Substitutions in a minibinder against FlgN

The target was the FlgN protein from Eubacteriales.

Target sequence: MASLIDDLIDVLSEECEEYRELTGISGKKMKVIVRQDLDTLQKITAEEQEHTGKLINLEKKREAVAKDIAMVLNQDEENLTVKDIINVLHSQKEVQGRLMKVHDELKQTLKNFSMVNEINKNLIRESLEIVDFNLNYLQGMYQAPETANYSKNAVNVSPKLDYGVFDAKQ

Starting binder sequence: MSKKSKKVLKKLKKLIEKFEKKYGDDSNKKLILVFIIYLDKKIMEDDDPDNPKAELKVRQEIQDMMAELIKAMKEEKKEEE

Predicted complex (target, then binder):
């Protein structure tokens, strides 16, 4: 049991590291895109692919370790969660405390990752809606040259600038 | 790749092809970069911290697509030079 819990703690610790790396990359990505630096963007995308691949493998490893833990606990649940395992460890308080600590750390790390991504999402959304408007307008100008006195084609592309929800207040 | 992401990708590819014929590669590069940014936004829209396994799979697919688009942009730049 204790060695399986140590394996679980190690997997969760590795996930924290990989999500921290992705958070740092996501924080820099907008600046690289604005500069149109394709070489740096290619490097960043490759780094994202590497960390995402490691996380996919770590999730598979976590599932396997959790399944082994469930078998030792004589539990028939295929989806035994880390929280469920923490609750069962009440008689092994040192190991329980270590698992709780790394689980809380992962929660905070995922929260930070989501926060940085939400900031970038809002900036990207505003930029893309403006570009989509300009692209649709240019297409309309070049698609109907013989209707110059026309009040526009039947396609009414009034851009609705949907900034989305800025989650900081609502 | 989700159904919504496929529809958006197809629409953007058609627009890029049309501008490519009309305006040449400088417009194309800017449109492709906007497209890459839009795909990154789609990753962030599907982000669910309560279900990270499903999110990782979507992230991987879109990151692979971004890598292929960047590679294609760099190869087209070489052929014109």
């Amino acid at each position: 049991m204790a060695s399986l819990i140590d394996d679980l703690i190690d997997v969760l610790s590795e996930e924290c590291e990989e999500y921290r790396e992705l958070t740092g990359i996501s924080g820099k990505k907008m600046k690289v895109i604005v500069r149109q630096d394709l070489d740096t963007l290619q490097k960043i995308t490759a780094e994202e692919q590497e960390h995402t691949g490691k996380l996919i493998n770590l999730e598979k490893k976590r599932e396997a370790v959790a399944k082994d833990i469930a078998m030792v606990l004589n539990q028939d649940e295929e989806n035994l969660t880390v929280k469920d395992i923490i609750n069962v460890l009440h008689s092994q308080k040192e190991v329980q405390g270590r698992l709780m600590k790394v689980h809380d750390e992962l929660k905070q790390t995922l929260k930070n990752f989501s926060m940085v991504n939400e900031i970038n999402k809002n900036l990207i959304r505003e930029s893309l809606e403006i570009v989509d408007f300009n692209l649709n307008y240019l297409q309309g100008m070049y698609q109907a040259p013989e209707t110059a006195n026309y009040s526009k084609n039947a396609v009414n592309v009034s851009p609705k600038l949907d900034y989305g929800v800025f989650d900081a207040k609502q | 790749m989700s159904k919504k992401s496929k529809k958006v990708l197809k629409k953007l590819k058609k627009l890029i092809e049309k501008f490519e014929k009309k305006y040449g590669d400088d417009s194309n590069k800017k449109l492709i970069l906007v497209f890459i940014i839009y795909l990154d936004k789609k990753i962030m829209e599907d982000d669910d911290p309560d279900n990270p396994k499903a999110e990782l799979k979507v992230r991987q697919e879109i990151q692979d697509m971004m890598a292929e688009l960047i590679k294609a942009m760099k190869e087209e730049k070489k052929e014109e030079e």

Every structure, gain, loss and neutral result described here was computed rather than measured.

In the first design, Leu15Ile with Lys30Glu appeared to leave predicted binding about the same. Position 15, in the binder's first helix, had no lasting contact as either residue, and position 30, in the second, lost only a faint touch on the target's Gln36. The binder adopted a different pose, but the starting sequence remained the parent.

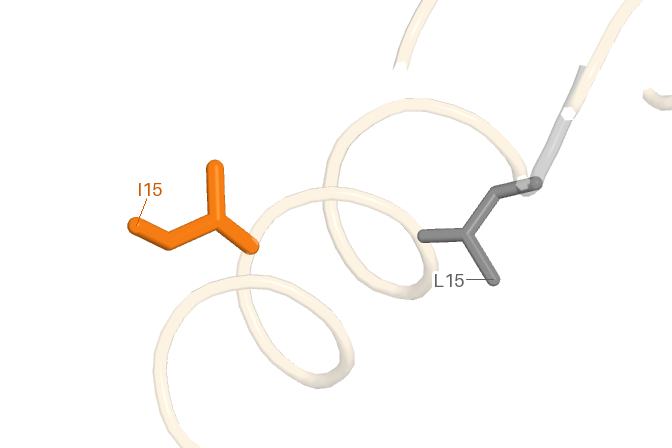
Leu15Ile, with no target residue near enough to draw; close-ups show old side chains in gray, new ones in orange and target residues in blue. The close-ups each come from a single predicted structure, whose polar contacts are dashed; the text counts only contacts that most of the models share.

Against the target, Lys41Leu with Lys71Glu made for a better predicted binder. In the second helix, lysine had only grazed the target's Lys121, whereas leucine nestled against Asn117, Asn120 and Lys121. Replacing a positive charge beside a target lysine with a nonpolar side chain plausibly helped. Glu71, in the binder's third helix, also began to brush the target's Gln42. This design became the parent.

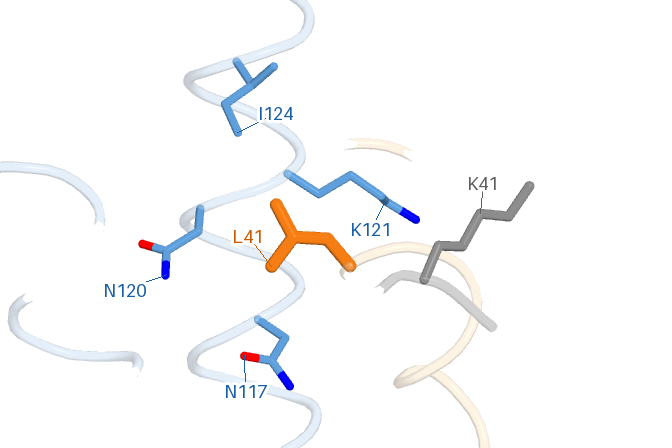
Lys41Leu with target Asn117, Asn120, Lys121 and Ile124.

The variant with Lys22Pro, Leu31Lys and Gln60Ile behaved as a compromised binder in the predictions. The binder's Lys31 reached the target's Val131, and its Ile60 added the target's Gln49 and Thr52 to an existing contact with Ile56, so lost packing was no explanation. Pro22 lay away from the target but may have strained the first helix, since proline cannot donate a backbone hydrogen bond.

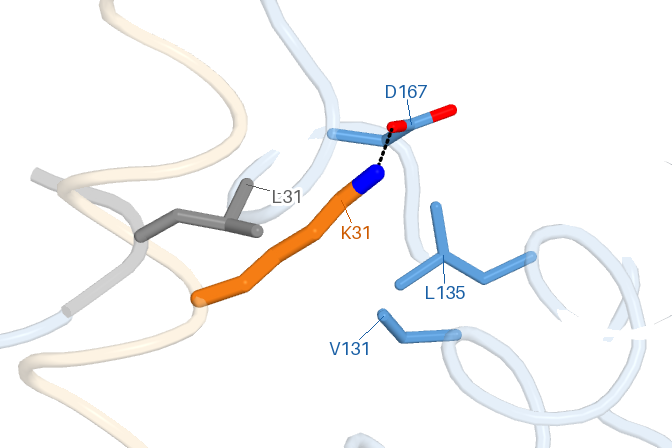
Leu31Lys with target Val131, Leu135 and Asp167.

With Leu41Tyr, Asp50Thr and Ile70Leu engineered in, the target was predicted to find the binder a looser partner. The bulkier Tyr41 met the target's Lys121 and Ile124 but left Asn117 and Asn120. In the binder's loop, Thr50 lost the aspartate's hydrogen bonds to the target's His103 and Lys83 backbone. Leu70 kept its neighbors, making the other two substitutions the likelier causes.

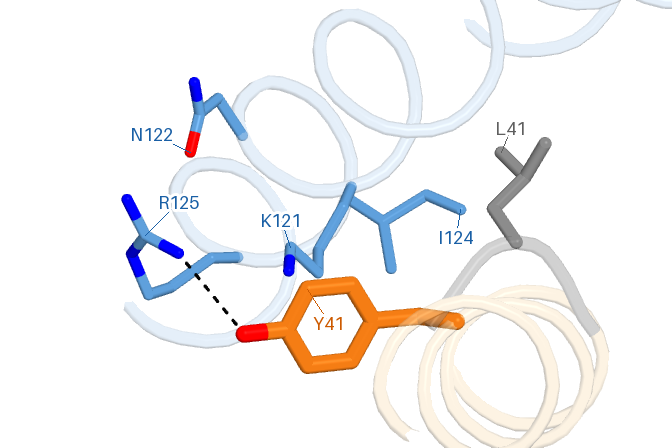
Leu41Tyr with target Lys121, Asn122, Ile124 and Arg125.

When Lys42Gly and Pro52Glu were applied, predicted binding stayed roughly flat. Gly42 gave up a slight contact with the target's Lys121. Glu52, early in the third helix, gained a hydrogen bond to the target's Tyr19 and a salt bridge to Arg62, but sat near the like charges of Glu15 and Glu59. The binder's Asp50 also traded the target's His103 for Arg62. Gains and costs may have cancelled, and the parent stayed.

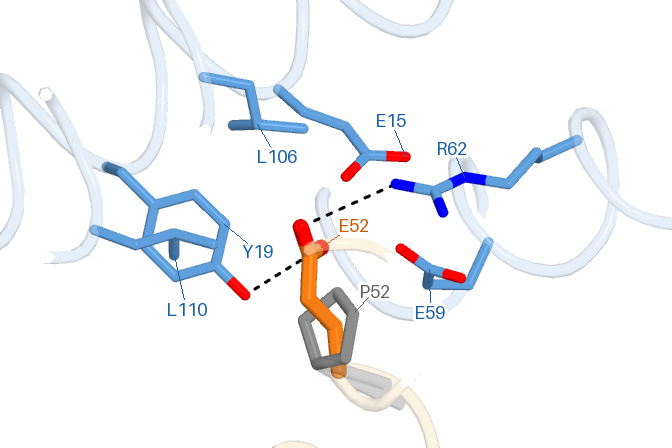
Pro52Glu with target Glu15, Tyr19, Glu59 and Arg62.

The Met44Gln and Gln63Leu variant showed better predicted binding and became the parent. Gln44, in the second helix, stayed against the target's Phe113 without methionine's packing against Asn117. Leu63, in the third, kept the target's Glu48 and Gln49 but gave up a hydrogen bond to Thr52. The contacts did not explain the gain, although leucine favors helices and can cover the carbon stems of polar residues.

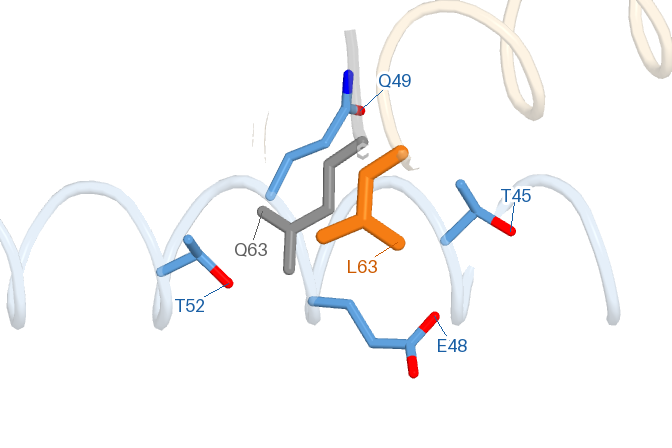
Gln63Leu with target Thr45, Glu48, Gln49 and Thr52.

Ser27Pro with Asp40Glu appeared to impair predicted binding. Loop position 27 stayed clear of the target, and Glu40, like the aspartate, paired with the target's Lys29 while lying near Glu48. The binder's Lys53 slipped off the target's Glu59, but the substituted residues' own contacts left the decline unexplained.

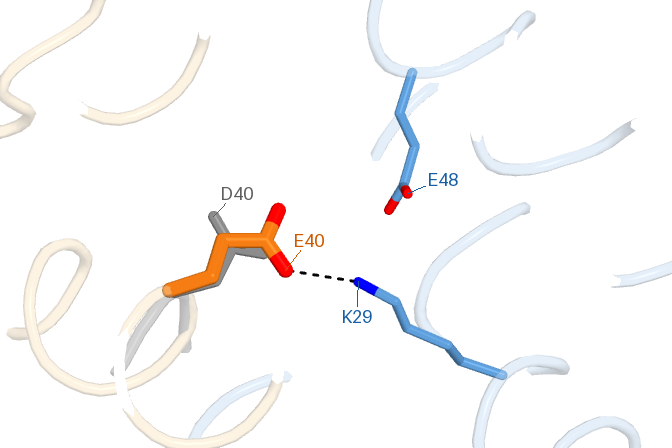
Asp40Glu with target Lys29 and Glu48.

Against the target, Val34Asp with Asp48Arg made for a far worse predicted binder, in a different pose. The second helix's Val34 had rested on the target's Leu128, and aspartate made no stable contact. A short, charged side chain probably suited that greasy surface poorly. The loop's charge reversal, which left Arg48 skimming the target's Ser114 and Glu118 instead of Leu110, could also have contributed.

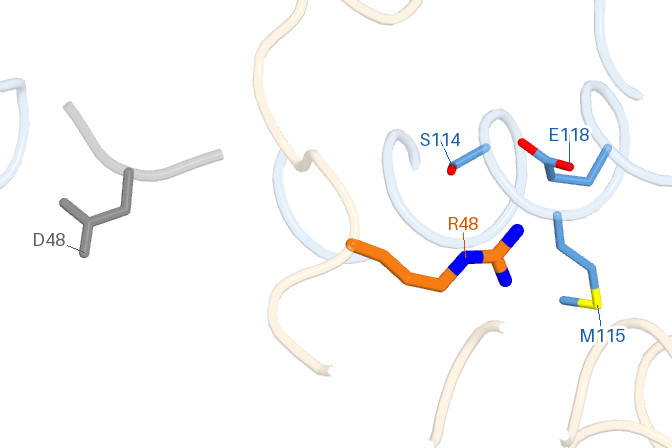
Asp48Arg with target Ser114, Met115 and Glu118.

The variant with Lys30Arg, Glu45Asp and Asp50Ser behaved as a weaker binder in the model. Arg30 gained a hydrogen bond to the target's Gln36, and Asp45 preserved a salt bridge to its Lys121. Ser50, however, lost the target's Thr81 and His103. As with threonine earlier, a small neutral side chain seemed unable to anchor the loop as aspartate had.

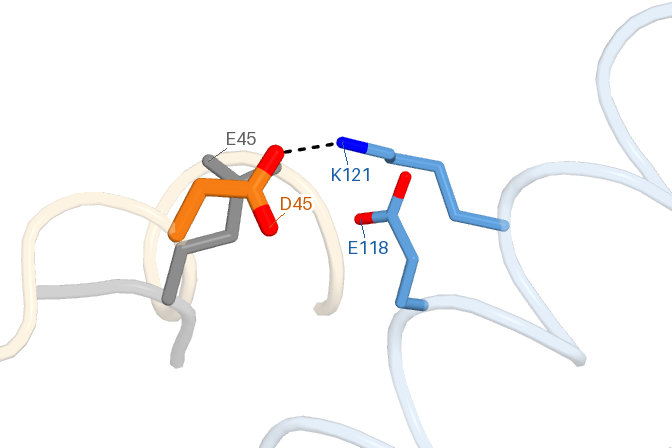
Glu45Asp with target Glu118 and Lys121.

Given Lys53Arg and Lys57Met, the target was expected to find the binder an essentially unchanged partner. In the third helix, Arg53 lost contact with the target's Glu59, while Met57 lay against its Ile56 just as lysine had. Both sites seemed tolerant, and the parent was kept.

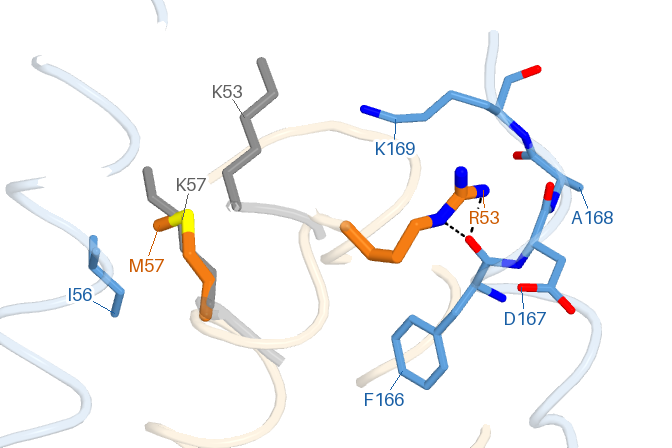
Lys53Arg and Lys57Met with target Ile56 and Phe166 through Lys169.

When Tyr38Phe and Leu63Arg were applied, predicted binding went down. Phe38, in the second helix, added the target's Ile124 and Leu128 to its contact with Lys121. Arg63 formed a salt bridge with the target's Glu48 and a hydrogen bond to Thr52, but left Gln49. These contacts gave no clear reason for the decline, though the new polar bonds may not have repaid the cost of stripping water from arginine.

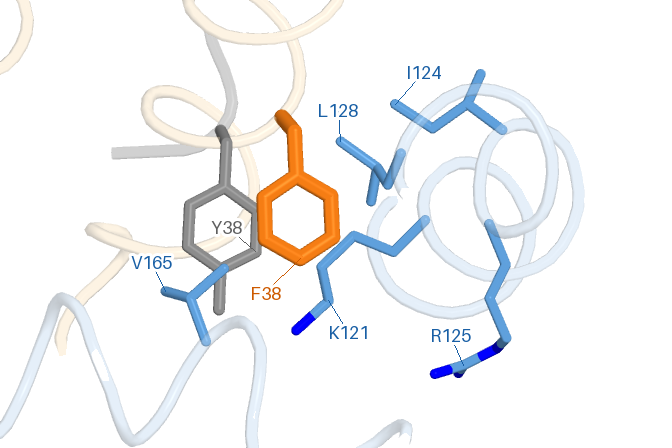
Tyr38Phe with target Lys121, Ile124, Arg125 and Leu128.

The Tyr38Leu and Met73Asn variant showed poorer predicted binding. Leucine at binder position 38 no longer reached the target's Lys121. Near the end of the third helix, methionine had packed against the target's Leu38, which the shorter, polar asparagine only brushed. Either loss of reach could have mattered.

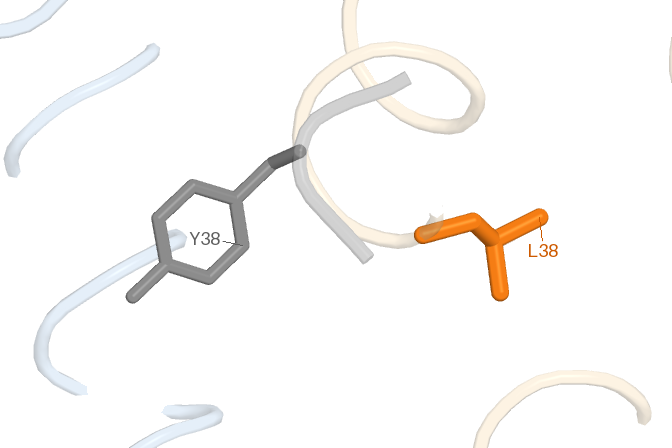
Tyr38Leu, with no target residue near enough to draw.

Val34Arg, Asp47Ile and Ala67Leu together appeared to improve predicted binding, and this design became the parent. Arg34 left the target's Leu128 to lie along Ile124 and hydrogen bond to Ser127; unlike aspartate, arginine offers a long carbon stem before its charge. In the loop, Ile47 gave the target's Leu110 a nonpolar partner. In the third helix, Leu67 settled against the target's Thr45 and Ala46, where alanine had hardly reached. Each was a plausible contributor, but none was tested alone.

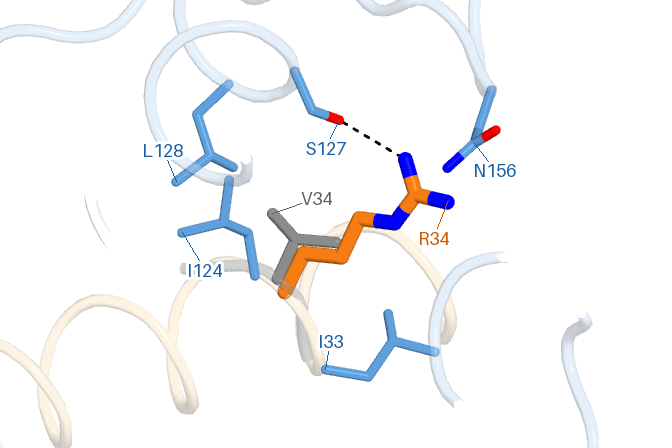
Val34Arg with target Ile33, Ile124, Ser127 and Leu128.

Against the target, Ile37Val with Asp40Glu made for a far worse predicted binder. The second helix's Ile37 had fitted against the target's Ile33 and Ile124, and the smaller valine held neither. Glu40 had no stable partner, and the binder's Arg34 and Tyr38 also came away from the target's Ile124. This suggested that Ile37 helped seat the whole helix, though Asp40Glu may have shared the blame.

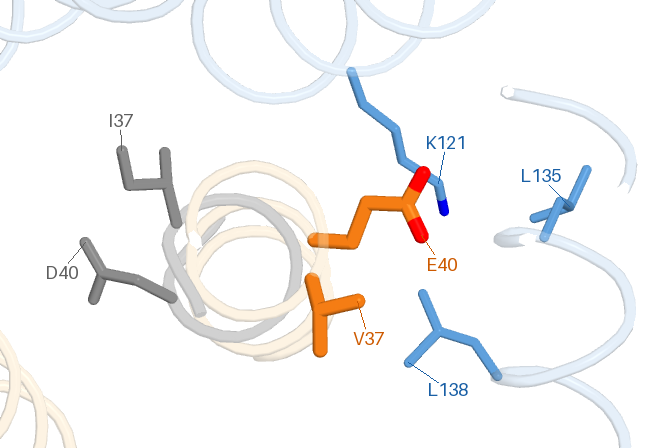
Ile37Val and Asp40Glu with target Lys121, Leu135 and Leu138.

The variant with Ser27Pro, Ile37Leu and Ile70Leu behaved as a severely compromised binder in the predictions and took a different pose. Pro27 touched nothing, and Leu70 widened its contacts from the target's Leu41 and Gln42 to include Leu38 and Thr45. The binder's Leu37, however, lost the target's Ile33 and Ile124. Leucine matches isoleucine in size, so branching may have mattered here.

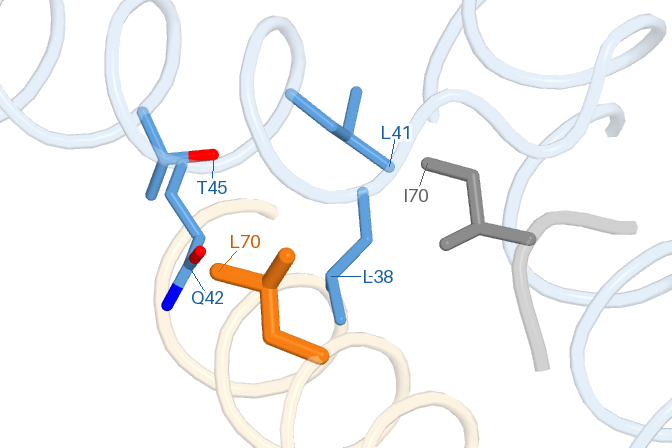
Ile70Leu with target Leu38, Leu41, Gln42 and Thr45.

With Lys53Ser and Arg59Leu built in, the target was predicted to find the binder much the same partner. Ser53 gave up a salt bridge to the target's Glu63. Leu59, also in the third helix, gave up one to the target's Glu48, but escaped the like charge of Lys29 and leaned on Thr52. Neither bridge seemed essential, and the parent stayed.

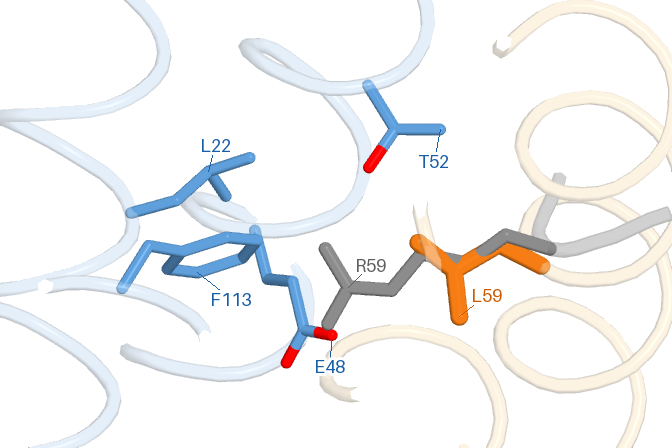
Arg59Leu with target Leu22, Glu48, Thr52 and Phe113.

When Asn28Pro and Ile37Leu were applied, predicted binding fell. Loop position 28 contacted the target as neither residue. Leu37 touched the target's Lys29 and Ile33 but missed Ile124, which the binder's Arg34 also lost. Every replacement of binder Ile37 had thus let go of target Ile124, although each came with other substitutions.

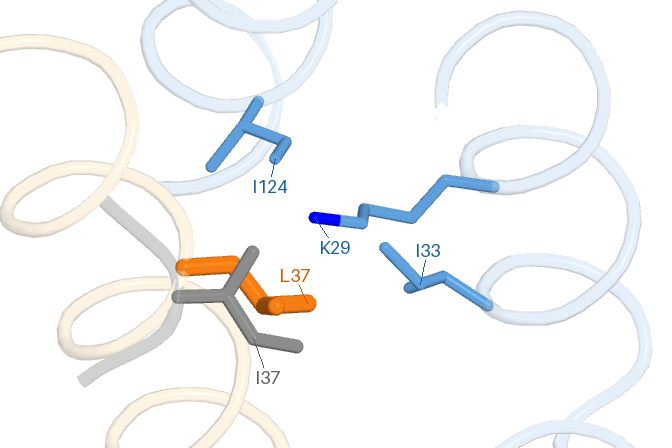
Ile37Leu with target Lys29, Ile33 and Ile124.

The Arg34Gln, Leu41Gln and Gln44Leu variant showed poorer predicted binding. Gln34 exchanged the target's Ile124 and Ser127 for Val131. Gln41 made a backbone hydrogen bond with the target's Lys121 but left Asn117 and Asn120, and Leu44 lost both Phe113 and the parent's hydrogen bond to Asn117. The binder's Tyr38 shed contacts too, suggesting a general loosening of the second helix.

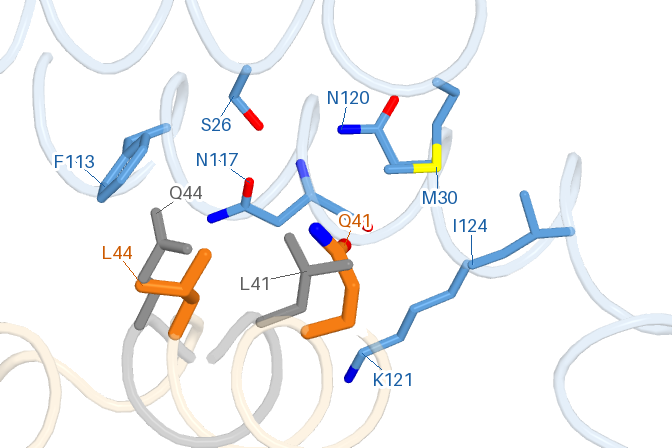
Leu41Gln and Gln44Leu with target Phe113, Asn117, Asn120 and Lys121.

The best design overall carried Val34Arg, Lys41Leu, Met44Gln, Asp47Ile, Gln63Leu, Ala67Leu and Lys71Glu. It was predicted to bind far better than the starting sequence, with a confidently modelled interface.

Final binder sequence: MSKKSKKVLKKLKKLIEKFEKKYGDDSNKKLILRFIIYLDLKIQEDIDPDNPKAELKVRQEILDMMLELIEAMKEEKKEEE

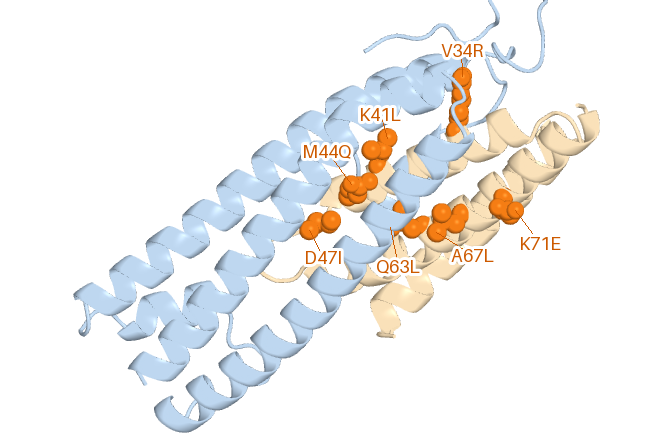
The final complex, with the target in pale blue, the binder in pale orange and side chains that differ from the start as orange spheres.

The predictions favored a binder whose second helix fitted closely around the target's Ile33, Lys121 and Ile124. That meant isoleucine at binder position 37, tyrosine at 38 and leucine at 41, flanked by arginine at 34 reaching the target's Ser127 and glutamine at 44 meeting its Phe113 and Asn117. In the loop, they favored a nonpolar residue at 47 against the target's Leu110 and aspartate at 50 beside its His103. Along the third helix, they favored leucines at 63 and 67, isoleucine at 70 and methionine at 73, covering the target's surface from Leu38 to Gln49.

Binder positions 53, 57 and 59 seemed tolerant, and extra salt bridges were no guarantee of a predicted gain. The predictions argued against aspartate at binder position 34, even conservative changes at 37, lengthening Asp40, arginine at 63, small neutral residues at 50 or 73, and new prolines at 22, 27 or 28. Because substitutions always came in groups, each of these preferences remained an inference.